# A minibinder for a helix of a Ruminococcus MerR regulator

A tryptophan projects from a helix near the C-terminus of the target, a MerR family transcriptional regulator from Ruminococcus. A second tryptophan lies one turn further on, and charged and aliphatic side chains line the turns before it.

Target sequence: MYSVKNLPAEVNSLREVHGCGYEVKDVLTLLSNMMAELKALEECWQLKSWNKEFTKPEPYRKTRLRAARMNGYNAEDVQKLLKDLDDKITQMRLKLDVERDKKNWNQEWQTNG

Starting binder, 92 residues: MSLFSSRSRSFIFRALERFISRLVREYFASSDPRRRRRLLRMVGALALLQDKLEAGDREAFNRVVDAIKRDPSMQHPIMYEFLRVLNRLRRR

In silico complex, binder last:
């Protein structure tokens, strides 16, 4: 019970299954990697908003998802969640890249912004 | 200049949003790192125009437009469409 409540809220969207789906441990590992990058990206955005230096995090490590032997998460639920999170990470990385290029343009043309 | 009237600024801002969206779609559809970087530079330039438009800074806005016209790396059908929109509005 308590170990389930210590999991990211995103896990609540995943149906638990037996003998099928993706191995629970693998899903949790990948989610942890993705959430760590998302948190780091949000921190980069915060630093940028304060006009401070930041370094984008490395892209999350795409660890393998094995077919579950016993305890799994529904494969369709996992794929939807991972896609939604990957899209969010991708959009945040793009947003930071756009802000960098916006600053480069501003410096290049010496506009009085 | 009519480009900075309240109505024109709103119209131009929305046009920039649409052009940015189209460039972003091409960015995600491309696997070529050089093309992705060029597309990103174009998005950055249009996003900067949005900032100058919101600030009401006509001189800065026009300088960025001129820089876009001079820069060979900004040559793209979507960028040409944007420039045509601006030209039509300047005639009104």
């Amino acid at each position: 019970m308590y170990s389930v409540k210590n999991l990211p809220a995103e896990v609540n969207s995943l149906r638990e299954v037996h003998g099928c789906g993706y191995e629970v441990k693998d899903v949790l590992t990948l989610l942890s990697n993705m959430m760590a990058e998302l948190k780091a990206l949000e921190e980069c955005w915060q630093l940028k908003s304060w006009n401070k230096e930041f370094t984008k995090p490395e892209p999350y490590r795409k660890t393998r998802l094995r077919a579950a032997r016993m305890n799994g998460y529904n494969a369709e639920d996992v794929q939807k969640l991972l896609k939604d999170l990957d899209d969010k990470i991708t959009q945040m990385r793009l947003k930071l890249d756009v802000e960098r290029d916006k600053k480069n343009w501003n410096q290049e043309w010496q506009t009085n912004g | 200049m009519s480009l900075f009237s309240s109505r024109s600024r709103s119209f131009i801002f929305r046009a920039l949003e649409r052009f940015i969206s189209r460039l972003v779609r091409e960015y995600f559809a491309s696997s070529d790192p050089r093309r992705r970087r060029r597309l990103l530079r174009m998005v950055g330039a249009l996003a900067l125009l949005q900032d100058k438009l919101e600030a009401g800074d006509r001189e800065a806005f026009n300088r960025v437009v001129d820089a876009i016209k001079r820069d060979p790396s900004m040559q793209h059908p979507i960028m040409y469409e944007f420039l045509r929109v601006l030209n039509r509005l300047r005639r009104r």

All structures here, and every gain, loss or tie, are computed rather than measured.

At the start, the first tryptophan, Trp105, meets the binder's Arg41, Ala45, Leu48 and Met74. Binder helix 2 runs along the site, forming salt bridges to the target's Lys102 and Glu108, while helix 1 covers its Thr90 and Leu94. Throughout, residues numbered 87 or higher are the target's, and the rest are the binder's. Each mutant is compared with the parent, the best design so far.

## Alanine 67 to proline, arginine 70 to tyrosine

This helix 3 mutant scores level with the parent, which is retained. Ala67 grazes both target tryptophans, whereas proline rests against Trp109 alone. Position 70 makes no lasting contact in either form, and Arg41 loses its salt bridge to Glu108 at no evident net cost.

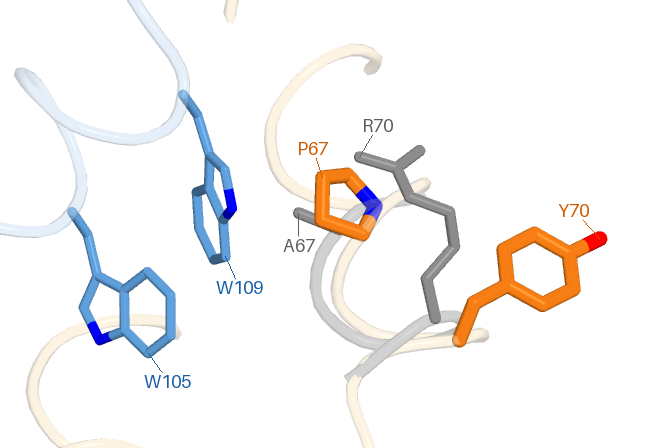
Alanine 67 to proline and arginine 70 to tyrosine, with old side chains gray, new ones orange, and the target's Trp105 and Trp109 blue. The close-ups each come from a single predicted structure, whose polar contacts are dashed; the text goes by what most predictions agree on, which may be fewer bonds.

## Leucine 40 to proline, leucine 48 to tyrosine

The predicted effect is strongly negative. In the parent's helix 2, Leu40 lies against the target's Asp97, and Leu48 fits among Lys102, Trp105 and Asn106. The mutant cannot be placed reliably. Proline may distort the helix, tyrosine may be too bulky, or both.

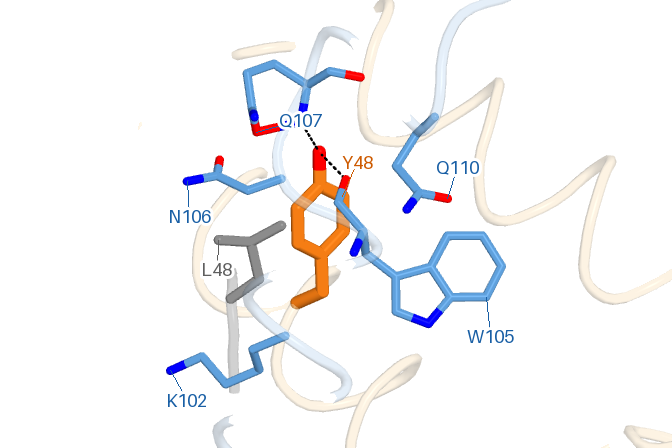
Leucine 48 to tyrosine, with target residues including Lys102, Trp105 and Asn106.

## Valine 24 to leucine, leucine 48 to tyrosine

This pair scores far below the parent. Val24, in helix 1, normally touches the target's Leu94, but no dependable complex emerges after the edits. Tyr48 is common to two large losses, which casts suspicion on it without isolating it.

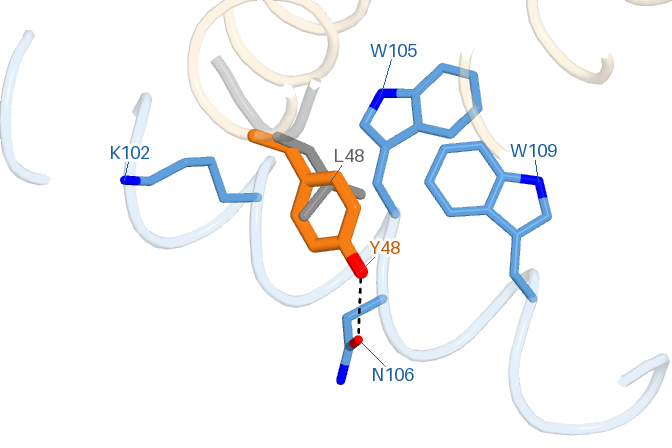
Leucine 48 to tyrosine among the target's Lys102, Trp105, Asn106 and Trp109.

## Leucine 40 to asparagine, alanine 45 to arginine, aspartate 57 to glutamate

The calculation heavily disfavors this mutant. In the parent, Leu40 meets Asp97, Ala45 sits against Trp105, and the loop residue Asp57 has no regular partner. The mutant's placement is uncertain; arginine may crowd the tryptophan, and asparagine may weaken helix 2.

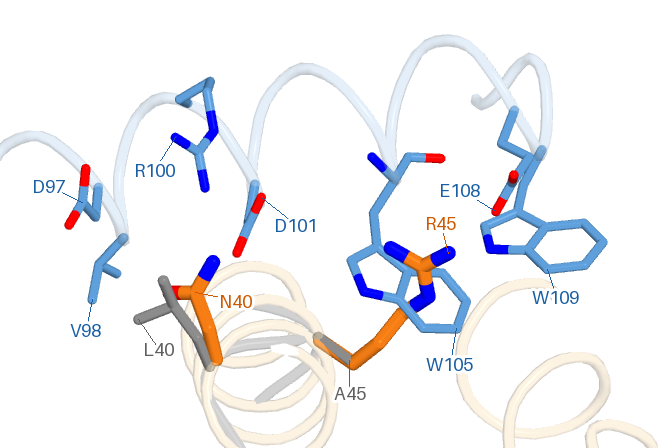
Leucine 40 to asparagine and alanine 45 to arginine, overlaid on the parent's pose near the target's Asp97, Asp101 and Trp105.

## Arginine 63 to lysine, isoleucine 68 to leucine

These edits are computed to be favorable, and the mutant becomes the parent. Neither old residue holds a contact with the target, but Lys63 now lies against Trp109 and Leu68 against Trp105. Helix 3 probably helps by covering the indole rings with hydrocarbon, which lysine's long stem supplies as well as leucine.

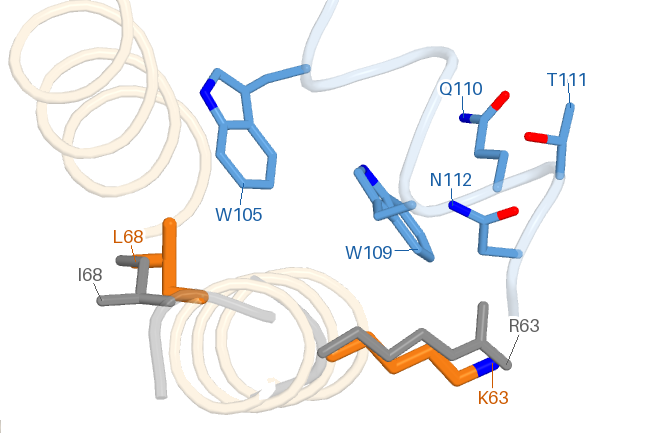
Arginine 63 to lysine and isoleucine 68 to leucine, with target residues including Trp105 and Trp109.

## Valine 43 to alanine, aspartate 51 to histidine

The mutant scores below the parent. On helix 2, alanine still reaches the target's Val98, but histidine only brushes Lys102, with which aspartate forms a salt bridge. Losing that charge pair is a plausible cause, though the smaller side chain at 43 may contribute.

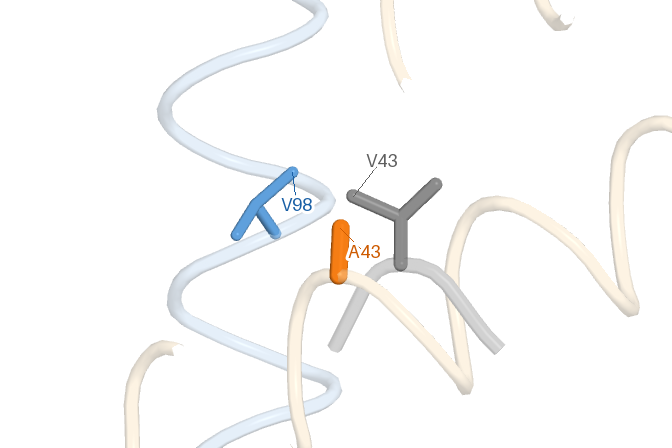
Valine 43 to alanine beside the target's Val98.

## Arginine 41 to lysine, leucine 48 to phenylalanine

Here the predicted effect is negative. Lys41 preserves arginine's packing and backbone hydrogen bond with Trp105 but lacks the salt bridge to Glu108, perhaps because it is shorter. Phe48 keeps Trp105 and Asn106 while letting go of Lys102. New contacts from the binder's Leu40, Ala47 and Val64 do not compensate.

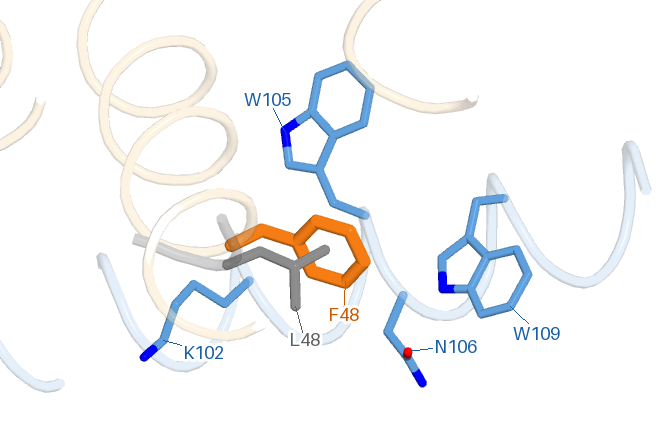
Leucine 48 to phenylalanine among the target's Lys102, Trp105, Asn106 and Trp109.

## Valine 24 to isoleucine, phenylalanine 28 to alanine, arginine 41 to tryptophan

This combination is computed to be highly unfavorable. The parent's Val24 and Phe28 cover the target around Leu94, and Arg41 pairs with Glu108. No trustworthy arrangement is found for the mutant, but removing both a large hydrophobic side chain and a charge could loosen both ends of the interface.

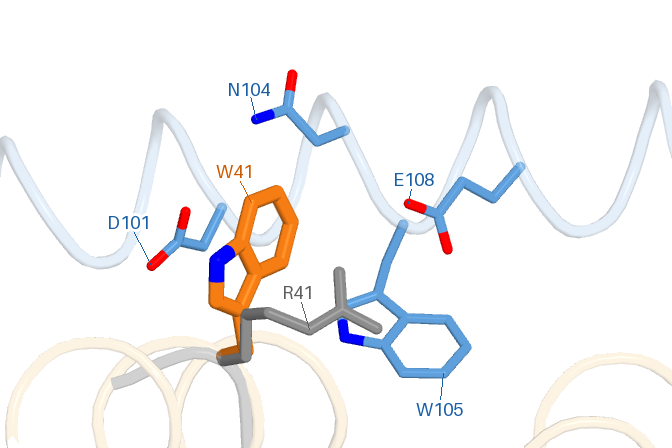
Arginine 41 to tryptophan, overlaid on the parent's pose near the target's Asp101, Trp105 and Glu108.

## Alanine 45 to glycine, aspartate 51 to glutamate, alanine 67 to leucine

The predicted effect is positive, and all three edits are carried forward. Where Ala67 skims the tryptophans, leucine settles against Trp105, Glu108 and Trp109. Glu51 maintains the salt bridge to Lys102, and Gly45 largely withdraws from Trp105. Elsewhere, Arg41 gains a backbone hydrogen bond with Asp101, and Lys52 reaches Trp109. Fuller burial of the rings is a reasonable explanation, although no single edit can be credited.

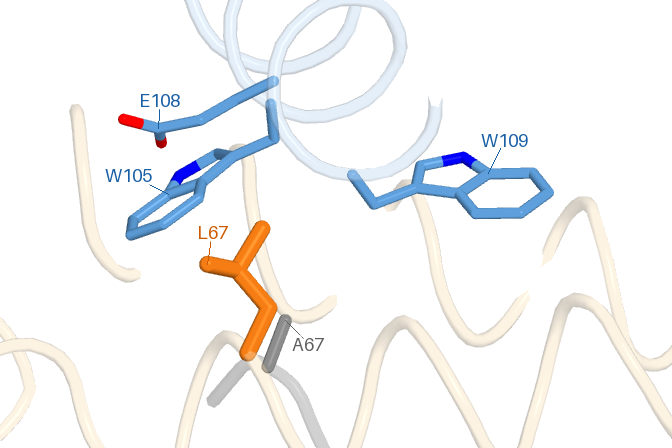
Alanine 67 to leucine beside the target's Trp105, Glu108 and Trp109.

## Glycine 44 to leucine, leucine 48 to isoleucine

The mutant scores far below its parent. Gly44, in helix 2, faces the target's Val98, Asp101, Lys102 and Trp105, touching each lightly, and Leu48 lies a turn away. Without a reliable model of the mutant, the reasons are conjectural: leucine may wedge the helices apart, and branched isoleucine may fit poorly at 48.

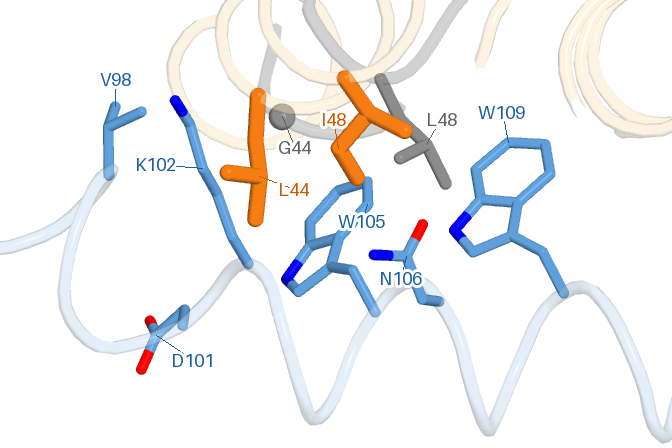
Glycine 44 to leucine and leucine 48 to isoleucine, with target residues including Val98, Asp101, Lys102 and Trp105.

## Glycine 44 to alanine, leucine 67 to arginine

These edits are disfavored by the calculation. Ala44 presses on Asp101 and Lys102, while Arg67 keeps Trp105 and gains a salt bridge to Glu108 but gives up Trp109. The hydrogen bonds from Arg41 to Asp101 and from Lys52 to Asn106 disappear, as does Leu48's contact with Lys102. Even a methyl group at 44 may displace its neighbors, or the charge pair may be a poor trade for ring coverage.

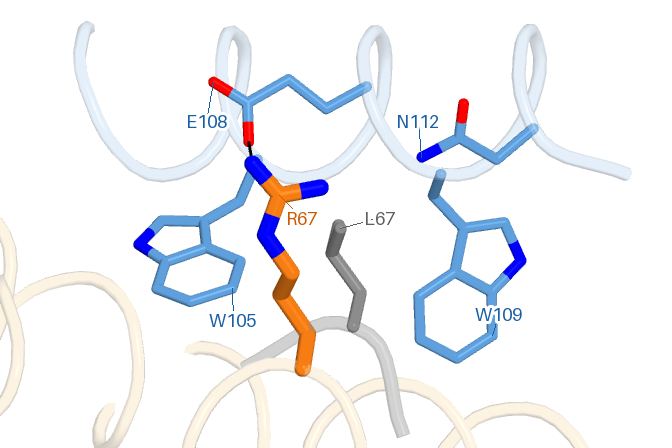
Leucine 67 to arginine, with target residues including Trp105, Glu108 and Trp109.

## Valine 43 to leucine, alanine 60 to valine

The predicted effect is neutral, so the parent stands. Both larger side chains keep their partners, Val98 for position 43 and Trp109 for position 60 in helix 3. Added contacts of Phe28 with Gln91 and Ala47 with Lys102 bring no clear benefit.

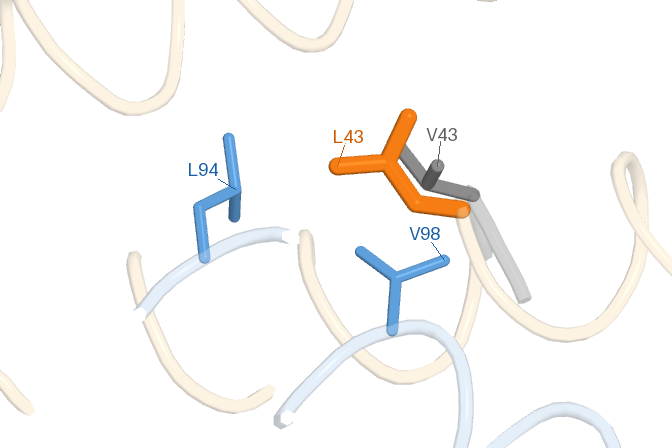
Valine 43 to leucine beside the target's Leu94 and Val98.

## Leucine 40 to threonine, valine 43 to isoleucine

This mutant scores above the parent and replaces it. Threonine keeps leucine's contact with Asp97, adds Val98 and forms a hydrogen bond to Asp101. Ile43 stays on Val98. In helix 1, Tyr27 gains Thr90, and Phe28 exchanges Leu94 for Gln91. A side chain bearing both hydroxyl and methyl groups seems suited to this partly acidic, partly nonpolar patch, though isoleucine may share the credit.

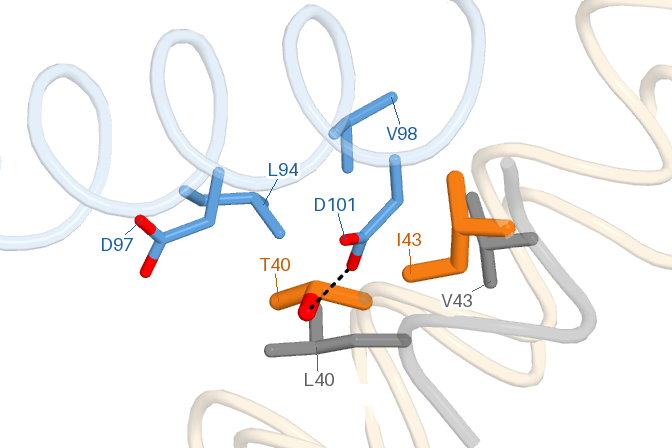
Leucine 40 to threonine and valine 43 to isoleucine, facing the target's Leu94, Asp97, Val98 and Asp101.

## Glycine 45 to lysine, aspartate 71 to asparagine

The pair is computed to be unfavorable. The binder's loop residue Asp71 touches Trp105 and lies near the like-charged Glu108; asparagine removes that repulsion but also the contact. Lys45 leans on Trp105 more than glycine does, yet Thr40 loses its hydrogen bond to Asp101, and Arg41 its backbone bonds with Asp101 and Trp105. The longer side chain may shift helix 2.

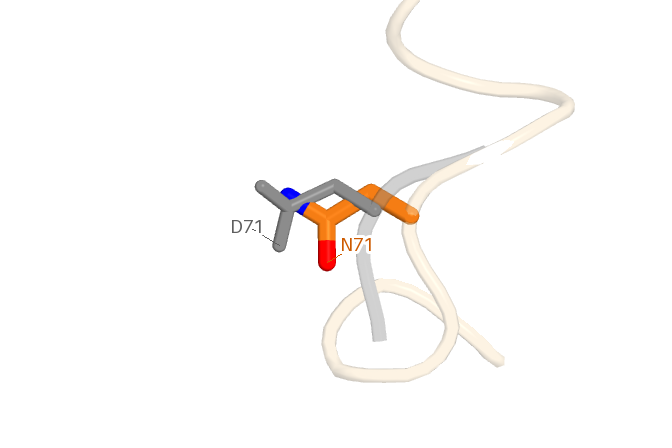
Aspartate 71 to asparagine, with the parent overlaid on the mutant's pose and no target residue near enough to draw.

## Tyrosine 27 to serine, serine 73 to glycine

The calculation disfavors this mutant. Tyr27 spans the target's Thr90 and Leu94, whereas serine scarcely reaches Leu94. Gly73 loses a faint loop contact with Trp105, and Arg41's salt bridge to Glu108 also goes. Reduced coverage by helix 1 probably contributes to the loss.

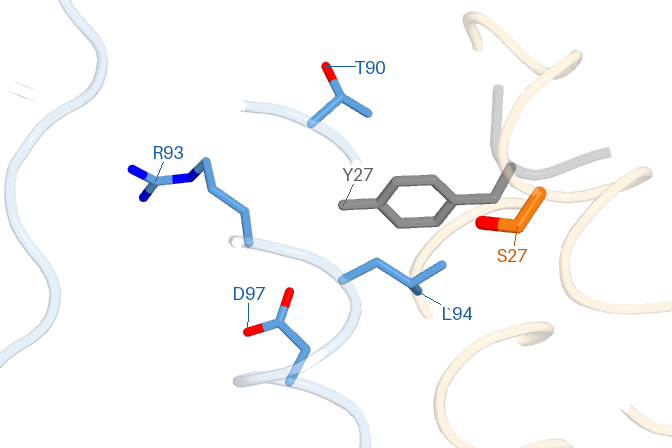
Tyrosine 27 to serine beside the target's Thr90, Arg93, Leu94 and Asp97.

## Phenylalanine 28 to leucine, arginine 37 to leucine, arginine 41 to tyrosine

The predicted effect is sharply negative. In the parent, Phe28 rests on Thr90 and Gln91, Arg37 of helix 2 just reaches Asp101, and Arg41 engages Asp101, Trp105 and Glu108. The mutant has no well-defined placement, possibly because it removes two positive charges facing an acidic surface.

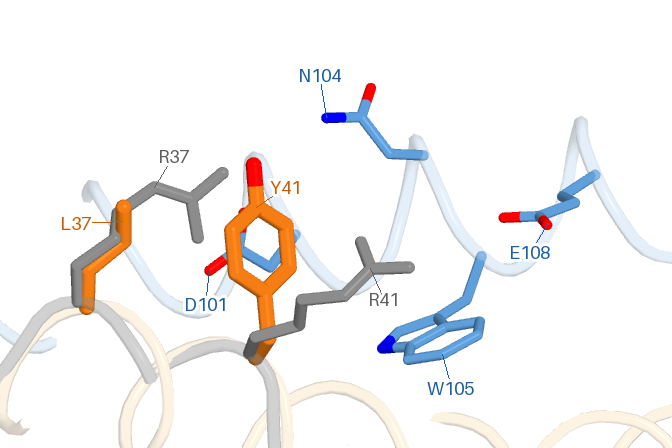
Arginine 37 to leucine and arginine 41 to tyrosine, overlaid on the parent's pose near the target's Asp101, Trp105 and Glu108.

## The resulting design and the preferences of the site

The best design carries Thr40, Ile43, Gly45, Glu51, Lys63, Leu67 and Leu68. It scores far above the start, and its interface is predicted with confidence.

Final sequence: MSLFSSRSRSFIFRALERFISRLVREYFASSDPRRRRRLTRMIGGLALLQEKLEAGDREAFNKVVDLLKRDPSMQHPIMYEFLRVLNRLRRR

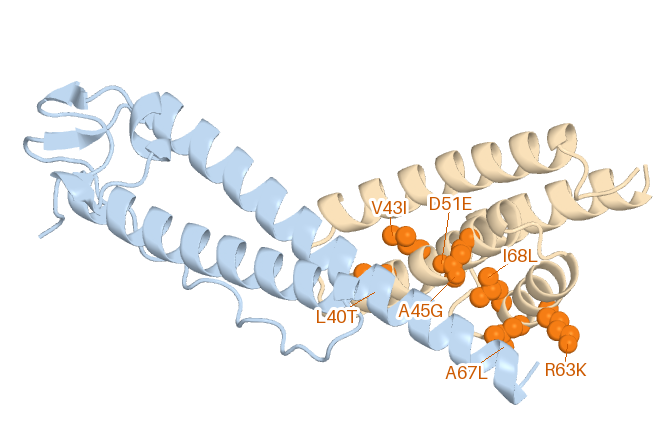
The final complex, with the target pale blue, the binder pale orange and side chains that differ from the start as orange spheres.

The predictions favor a binder that surrounds the target's Trp105 and Trp109 with aliphatic groups. Leu48, Leu67, Leu68 and Met74 cover the first ring, while Ala60, Val64, Leu67 and the lysines at 52 and 63 cover the second. At the other end, they favor large aromatic residues at 27 and 28 over Thr90, Gln91 and Leu94, with medium-sized aliphatic residues at 24 and 43 against Leu94 and Val98.

Along helix 2, the favored residues match the target's polar groups: threonine at 40 for Asp101, arginine at 41 for Glu108, and a carboxylate at 51 for Lys102. Glycine at 44 and a small residue at 45 appear to allow close approach.

Because the edits come in groups, the cautions are inferences. The predictions disfavor mutants that replace Leu48 or Arg41, enlarge Gly44, put long basic side chains at 45 or 67, place proline or asparagine at 40, remove the charge at 51, or trim the aromatic residues of helix 1.